The surface this nanobody covers is mostly helix, edged by strand and loop, with hydrophobic side chains set among acidic and polar ones. It belongs to pyrroloquinoline quinone biosynthesis protein PqqD from candidate division MSBL1. Nothing here is measured at the bench: structures and outcomes alike are computed.

Target: MELSKHAKVRMEKFGAVIFDTLKEDVFTTNEQGAEIVQLLQNGKSQREIIEELTNRYDENHDDIASDVNNFLDELAEKEILVGVE

Starting nanobody: QVQLVESGGGLVRPGGSLRLSCAASGSVTSSMIYGWYRQAPGKQRELVARIVSPSDIYYADSVKGRFTISRDNAKNAVYLQMNSLKPEDTAVYYCNAGPLFGGLQDYWGQGTQVTVSS

In silico complex, binder last:
Amino acid sequence: MELSKHAKVRMEKFGAVIFDTLKEDVFTTNEQGAEIVQLLQNGKSQREIIEELTNRYDENHDDIASDVNNFLDELAEKEILVGVE
Amino acid sequence: QVQLVESGGGLVRPGGSLRLSCAASGSVTSSMIYGWYRQAPGKQRELVARIVSPSDIYYADSVKGRFTISRDNAKNAVYLQMNSLKPEDTAVYYCNAGPLFGGLQDYWGQGTQVTVSS
Repeated sequence: MELSKHAKVRMEKFGAVIFDTLKEDVFTTNEQGAEIVQLLQNGKSQREIIEELTNRYDENHDDIASDVNNFLDELAEKEILVGVE
Repeated sequence: QVQLVESGGGLVRPGGSLRLSCAASGSVTSSMIYGWYRQAPGKQRELVARIVSPSDIYYADSVKGRFTISRDNAKNAVYLQMNSLKPEDTAVYYCNAGPLFGGLQDYWGQGTQVTVSS
């Protein structure tokens, strides 16, 4: 899986702004969502993302996994994330 | 889908107290971030308080020491205790929720009116 070539990401203090230059859509996400997008840009898998966040945050692993899964599904639904199996 | 319903607003005199409640339903998790925002007529909506966890709570400078946010995960409820109310606290108060890790959109309630007036 990878970000669409039409998706442009700008990191901000509050999180990130994601531009879809093909559809001319704009999305925002929080700081932890920005971390997930950055990990995707660095070629990390869903499993690796969940593991890194579980190591960084004192949160329940299953809650992190659920949030990550839902976020990746949202990105795929918006066609920001492509190649999802 | 998460639905948020605020209650507890009303008319109160300066120096008084109100407790706002927000009931969350739907796909709610224990890691959900909740916040209270407010919007006075002719002003932009502003963040009042946000709770990530019992040890990770934010308050706007204008309400520190007077307002307290809390949550009850068993009831999927979030509260805003407002003490020492001032006329400048008059606004529509909105409950907000979103996932801690990600989310492209937050969820919003319809709002509850708080009026602080003699």

Numbering runs sequentially along each chain, not by an antibody scheme. Every mutation is in the binder and is made on the template, the best design so far.

Problem: In CDR3, Phe101 nestles against target Gln32, Leu53, Tyr57, Glu59, Ile64 and Asp67, while the Gly102 backbone hydrogen-bonds to target Asn30. Is p.Phe101Pro + p.Gly102Pro an improvement?

Solution: No, it is a large predicted step backward, with no reliable placement on the target. Prolines remove the aromatic ring and both backbone NH groups, probably undoing packing and hydrogen bonding together.

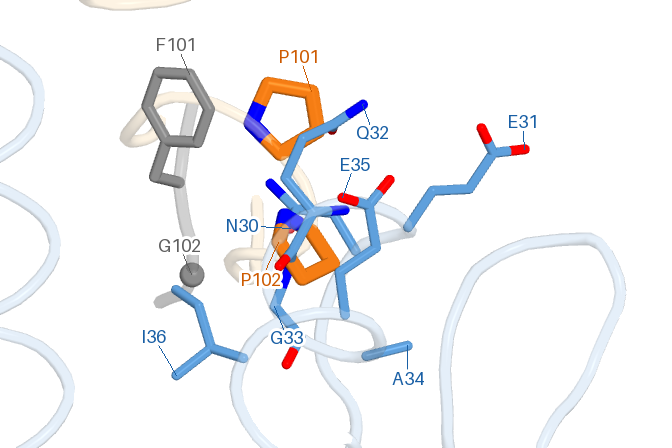
p.Phe101Pro + p.Gly102Pro overlaid on the template's pose near target Asn30 and Gln32, with old side chains gray, new ones orange and target residues blue. These views use one predicted model apiece and draw its polar contacts as dashes; the text goes by what most predictions agree on, which may be fewer bonds.

Problem: Gly98 and Gln105, in CDR3, make no lasting target contact. Should we prioritize p.Gly98Pro + p.Gln105Glu?

Solution: No, predicted binding falls. Pro98 gains no contact, and Glu105 only grazes target Glu74 and Lys78. Proline may constrain the loop, but the contacts leave the loss unexplained.

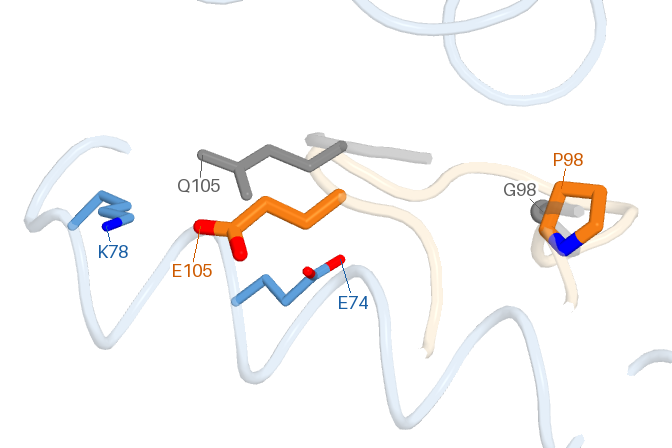
p.Gly98Pro + p.Gln105Glu with target Glu74 and Lys78.

Problem: Ser31 in CDR1 brushes target Glu59, Asp63 and Asp67. Leu104 in CDR3 rests on target Phe27, Phe71, Glu74 and Leu75, with a backbone hydrogen bond to Glu74. Does p.Ser31Ala + p.Leu104Ile outperform the template?

Solution: No, it is predicted to underperform, and its position is uncertain. Losing a hydroxyl beside acids could matter, as could branching close to the backbone at 104.

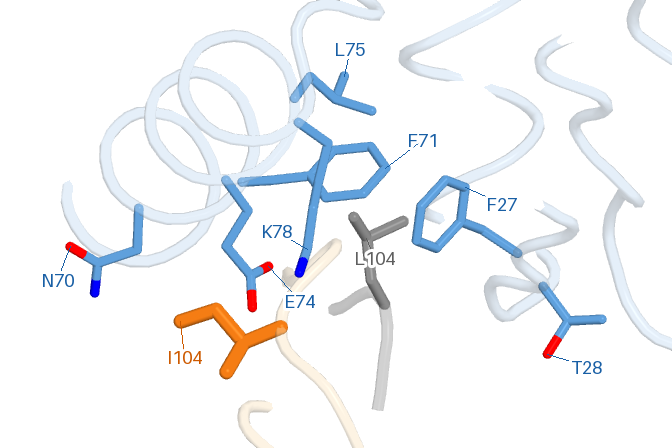
p.Leu104Ile overlaid on the template's pose near target Phe27, Phe71 and Leu75.

Problem: The Gly103 backbone hydrogen-bonds to target Thr29, and Leu104 covers the patch around target Phe27. Is p.Gly103Thr + p.Leu104Asn an improvement?

Solution: No, it is predicted to be on par. Thr103 takes over packing on target Phe27, Phe71 and Glu74, hydrogen-bonding to the last. Asn104 touches Phe27 and hydrogen-bonds to target Thr28. Phe101 loses target Glu59 and Ile64 but gains Gly33. The exchanges seem to balance, so leucine is not indispensable here.

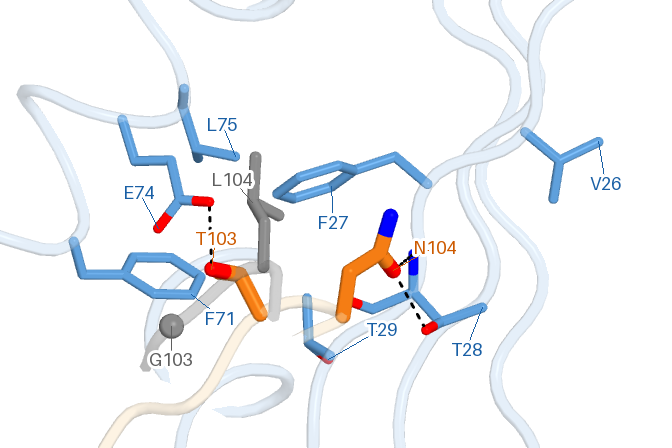
p.Gly103Thr + p.Leu104Asn with target Phe27, Thr28, Phe71 and Glu74.

Problem: Leu100 in CDR3 lies against target Gln32 and Glu59, its backbone bonded to target Asn30. Leu104 contacts target Phe27 and Phe71. Should we prioritize p.Leu100Pro + p.Leu104Tyr?

Solution: No, predicted binding falls sharply, and no dependable pose emerges. Proline may distort the backbone facing Asn30, and tyrosine may crowd its patch.

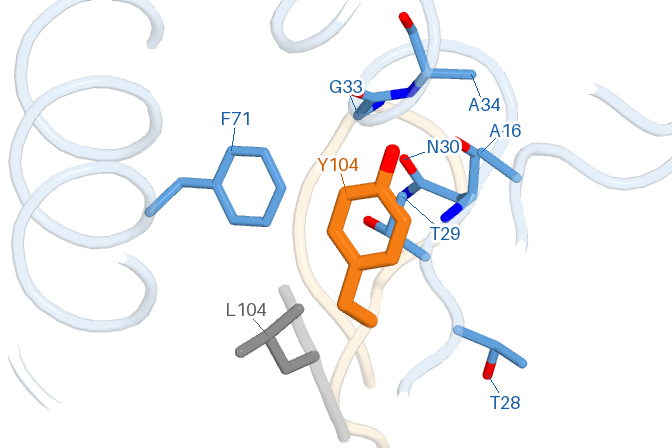
p.Leu104Tyr overlaid on the template's pose near target Thr28, Asn30 and Phe71.

Problem: The same two leucines meet target Gln32 and Glu59, and target Phe27, Phe71, Glu74 and Leu75, respectively. Does p.Leu100Ile + p.Leu104Ile outperform the template?

Solution: No, it underperforms in the prediction. Both backbone hydrogen bonds survive, but Ile100 loses Glu59, and Ile104 trades Phe71 and Leu75 for target Lys78. Shape apparently matters even when size and hydrophobicity stay the same.

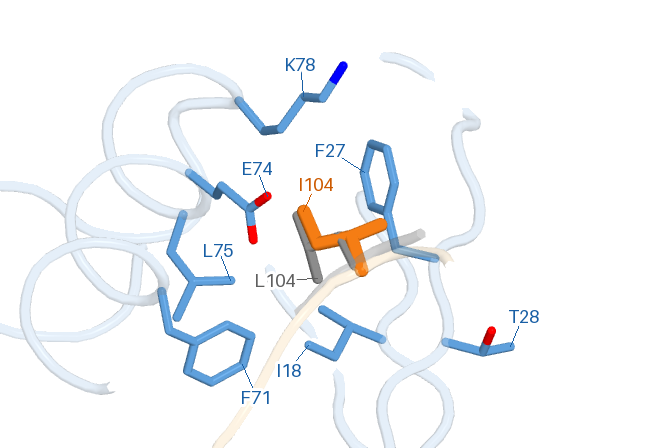
p.Leu104Ile with target Phe27, Phe71, Glu74 and Lys78.

Problem: Phe101 sits against target Leu53 and Ile64, and Gly102 bonds to target Asn30. Is p.Phe101Trp + p.Gly102Phe an improvement?

Solution: No, it is a major computed setback, without a trustworthy pose. The added bulk may not fit where the loop hugs the target.

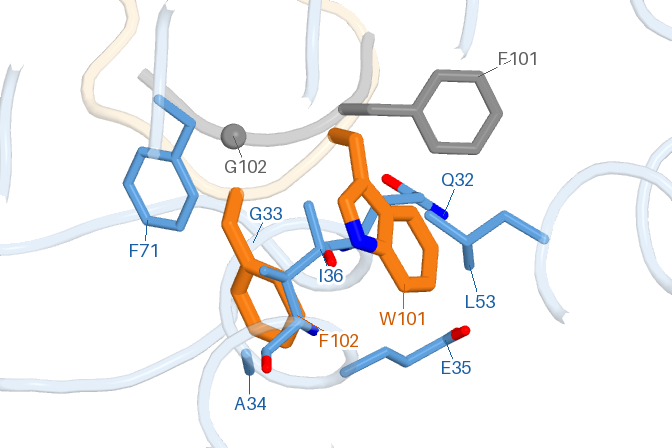
p.Phe101Trp + p.Gly102Phe overlaid on the template's pose near target Ile36, Leu53 and Phe71.

Problem: Leu100 and Gly103 make backbone hydrogen bonds to target Asn30 and Thr29, respectively. Should we prioritize p.Leu100Asn + p.Gly103Lys?

Solution: No, expected binding drops steeply, and the binder has no convincing placement. Asparagine gives up hydrophobic surface, while lysine may be too long for a site that accepts threonine.

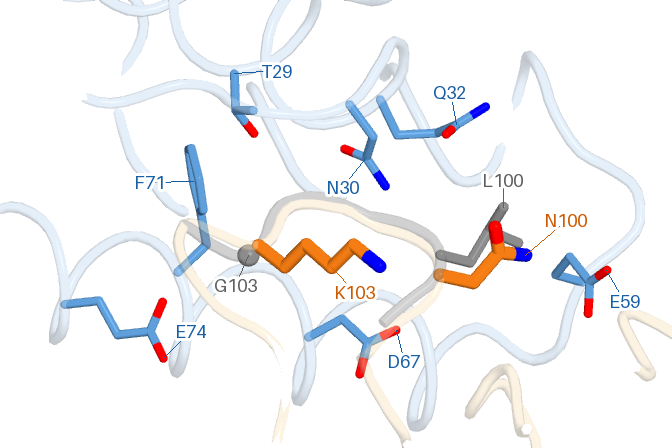
p.Leu100Asn + p.Gly103Lys with target Thr29, Asn30, Gln32 and Glu74.

Problem: Ser30 in CDR1 hydrogen-bonds to target Asp63, and Gly102 to target Asn30. Does p.Ser30Ile + p.Gly102Thr outperform the template?

Solution: No, it is predicted to do far worse, with no settled pose. Isoleucine lacks serine's hydroxyl, and threonine may obstruct the close approach that glycine allows.

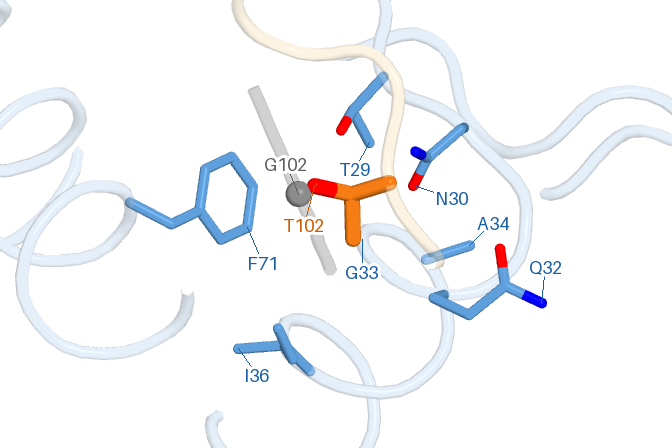
p.Gly102Thr overlaid on the template's pose near target Thr29, Asn30 and Gly33.

Problem: Ser31 lightly touches target Glu59, Asp63 and Asp67, while Gly102 holds target Asn30. Is p.Ser31Thr + p.Gly102Phe an improvement?

Solution: No, the prediction is a long step backward, with the placement unresolved. Threonine adds only a methyl group, so the ring at 102 is the likelier cause.

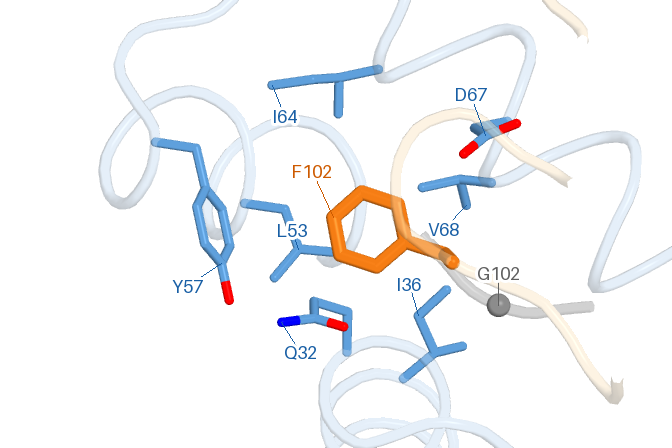
p.Gly102Phe with target Gln32, Ile36, Leu53 and Tyr57.

Problem: Leu100 and Phe101 both lean on target Gln32 and Glu59, and Phe101 also reaches target Leu53 and Ile64. Should we prioritize p.Leu100Met + p.Phe101Leu?

Solution: No, predicted binding falls heavily, and no firm pose results. Both replacements are hydrophobic, which suggests this site also needs a particular shape, perhaps the flat ring.

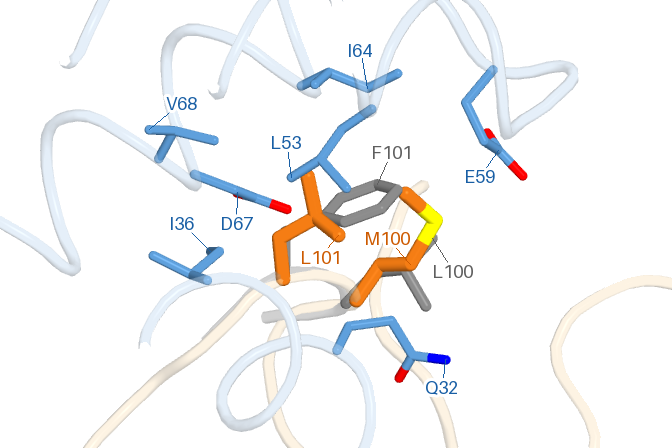
p.Leu100Met + p.Phe101Leu with target Gln32, Leu53 and Ile64.

Problem: Ser31 skims target Glu59, Asp63 and Asp67, and Asp56 in CDR2 has no regular partner. Does p.Ser31Thr + p.Asp56Arg outperform the template?

Solution: Yes, it is predicted to outperform, and it becomes the template. Thr31 packs against Glu59 and Asp63 and hydrogen-bonds to Asp67, plausibly using both methyl and hydroxyl. Arg56 makes no steady contact, though its positive charge may suit this acidic surface. Neither mutation can take sole credit.

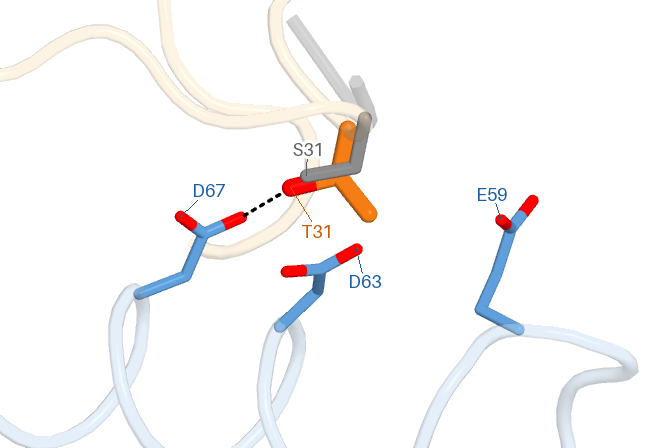
p.Ser31Thr with target Glu59, Asp63 and Asp67.

Problem: Phe101 still contacts target Leu53, Tyr57 and Ile64, and Gly102 target Asn30. Is p.Phe101Val + p.Gly102Ile an improvement?

Solution: No, it is a severe predicted decline, lacking a credible pose. Valine probably underfills one site while isoleucine crowds the next.

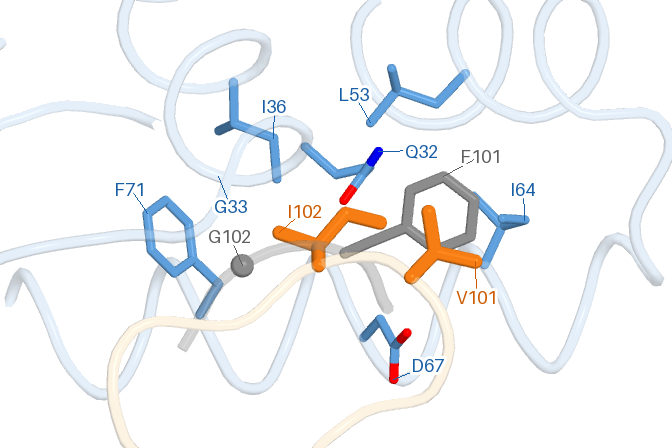
p.Phe101Val + p.Gly102Ile with target Gln32, Leu53, Ile64 and Phe71.

Problem: Take the same pair, the ring on target Leu53 and the glycine beside target Asn30. Should we prioritize p.Phe101Ile + p.Gly102Ala?

Solution: No, computed binding falls a long way, and the pose is again uncertain. Even a methyl at 102 may be too much, though losing the ring could suffice.

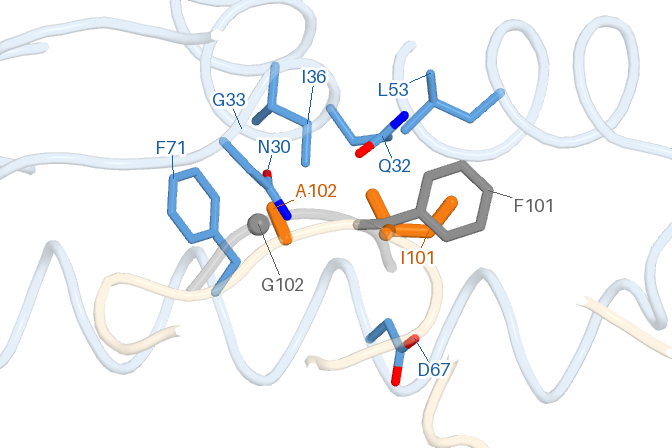
p.Phe101Ile + p.Gly102Ala with target Asn30, Gly33 and Leu53.

Problem: Thr31 hydrogen-bonds to target Asp67 and touches target Glu59 and Asp63, while binder Arg56 has no steady contact. Does p.Thr31Ile + p.Arg56Leu outperform the template?

Solution: No, it is predicted to underperform badly, with no clear placement. Removing a hydrogen-bond donor and a positive charge probably suits an acidic surface poorly.

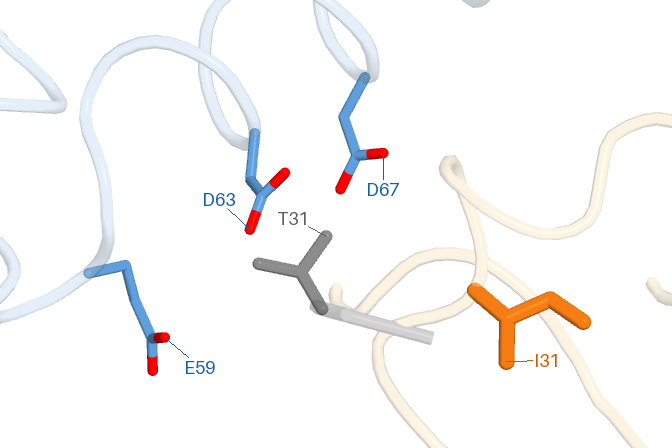
p.Thr31Ile overlaid on the template's pose near target Glu59, Asp63 and Asp67.

Problem: Binder Arg56 lacks a fixed partner, and Leu100 meets target Asn30, Gln32 and Glu59. Is p.Arg56His + p.Leu100Thr an improvement?

Solution: No, it is a big step backward in the prediction, and no pose is secure. Threonine may lack leucine's reach, and histidine gives up most of the charge.

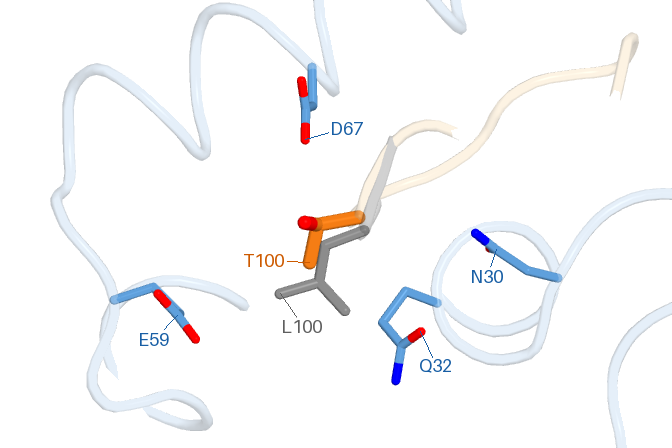
p.Leu100Thr with target Asn30, Gln32 and Glu59.

Problem: Gly98 has no lasting contact, whereas Leu104 packs against target Phe27, Phe71, Glu74 and Leu75. Should we prioritize p.Gly98Glu + p.Leu104Gly?

Solution: Yes, predicted binding rises, and this becomes the template. Glu98 hydrogen-bonds to target Asn30, Gly104 leaves the interface, and the pose shifts. In CDR2, Val52, Ser53 and Pro54 now meet target Gln32, Tyr57 and Glu59, respectively. Leu100 and Phe101 lose Glu59, and Phe101 also loses target Ile64. The new bond, a freer loop or both may let CDR2 settle in.

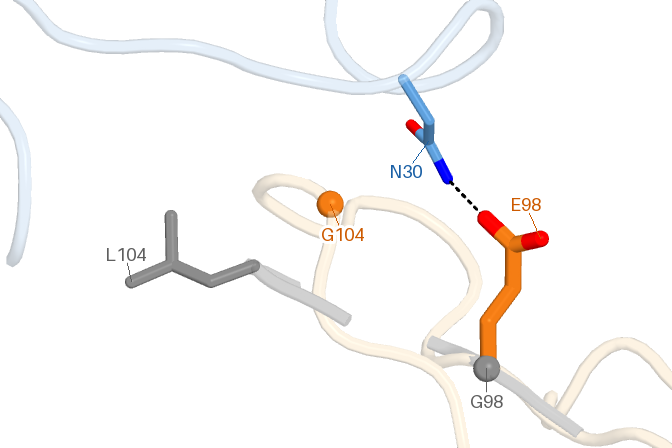
p.Gly98Glu + p.Leu104Gly with target Asn30, the old binder overlaid on the new pose.

Problem: Thr31 keeps its contacts with target Glu59, Asp63 and Asp67. Binder Arg56 now forms a salt bridge with target Glu35 and lies against target Tyr57. Does p.Thr31His + p.Arg56Met outperform the template?

Solution: No, it is expected to underperform. His31 hydrogen-bonds to Glu59 and Asp67, and Met56 keeps Tyr57, but the salt bridge goes, as does binder Ser30's bond to Asp63. The lost charge may outweigh histidine's added bonding.

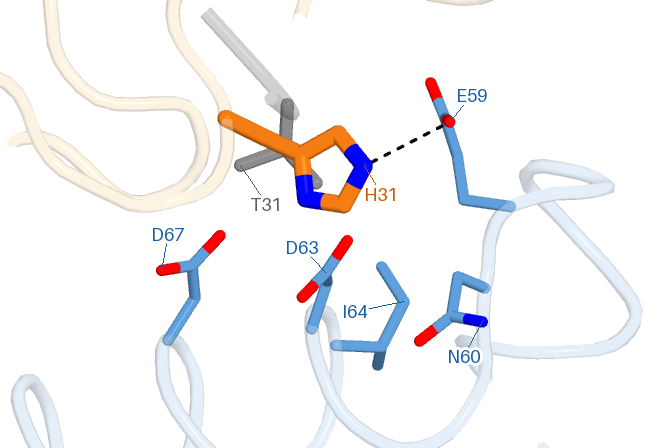
p.Thr31His with target Glu59, Asp63 and Asp67.

Problem: In CDR3, Pro99 now only grazes target Asn30, and Asp106 has no steady contact. Is p.Pro99Arg + p.Asp106Gln an improvement?

Solution: Yes, it is a predicted improvement and is carried forward. Arg99 makes a backbone hydrogen bond to Asn30, Gln106 stays clear, and Phe101 regains target Ile64. Binder Ser30's bond and binder Arg56's salt bridge both disappear, so neither seems essential. Both mutations make the binder more positive, which may help, as may releasing proline's constraint.

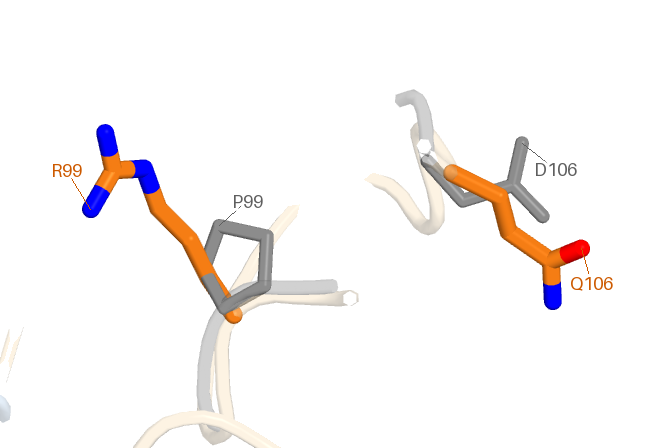
p.Pro99Arg + p.Asp106Gln, with no target residue near enough to be drawn.

This last template is the best design, predicted to bind far better than the start and with a confidently modelled interface. It carries p.Ser31Thr + p.Asp56Arg + p.Gly98Glu + p.Pro99Arg + p.Leu104Gly + p.Asp106Gln.

Final nanobody: QVQLVESGGGLVRPGGSLRLSCAASGSVTSTMIYGWYRQAPGKQRELVARIVSPSRIYYADSVKGRFTISRDNAKNAVYLQMNSLKPEDTAVYYCNAERLFGGGQQYWGQGTQVTVSS

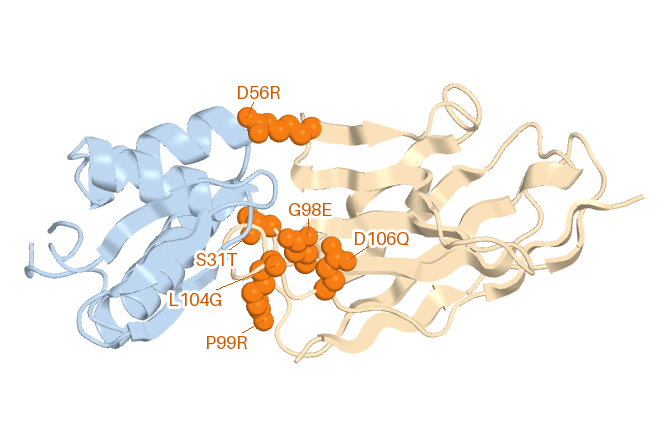
The whole final complex, target pale blue and binder pale orange, with side chains that differ from the start as orange spheres.

What does this target want? The predictions favor a CDR3 that surrounds target Asn30 with hydrogen bonds, from Glu98 and the backbones of residues 99, 100 and 102. They favor leucine at 100, against target Gln32 and Tyr57, and glycine at 102. Between them, Phe101 fills a largely hydrophobic site that includes target Ile36, Leu53, Tyr57, Ile64, Val68 and Phe71.

Around that core, they favor a small hydroxyl-bearing side chain at binder position 31, facing target Asp67, and CDR2 resting on target Tyr57 and Glu59. Positive charge appears welcome: arginines at 56 and 99 accompany predicted gains, and framework Arg71 forms a salt bridge with target Glu59. Position 104 needs no side chain in the final pose.

The predictions argue against replacing binder residues 100 to 102, even conservatively, against adding proline to CDR3, and against making positions 31 and 56 hydrophobic. Because every trial changes two residues, these preferences are inferences from pairs.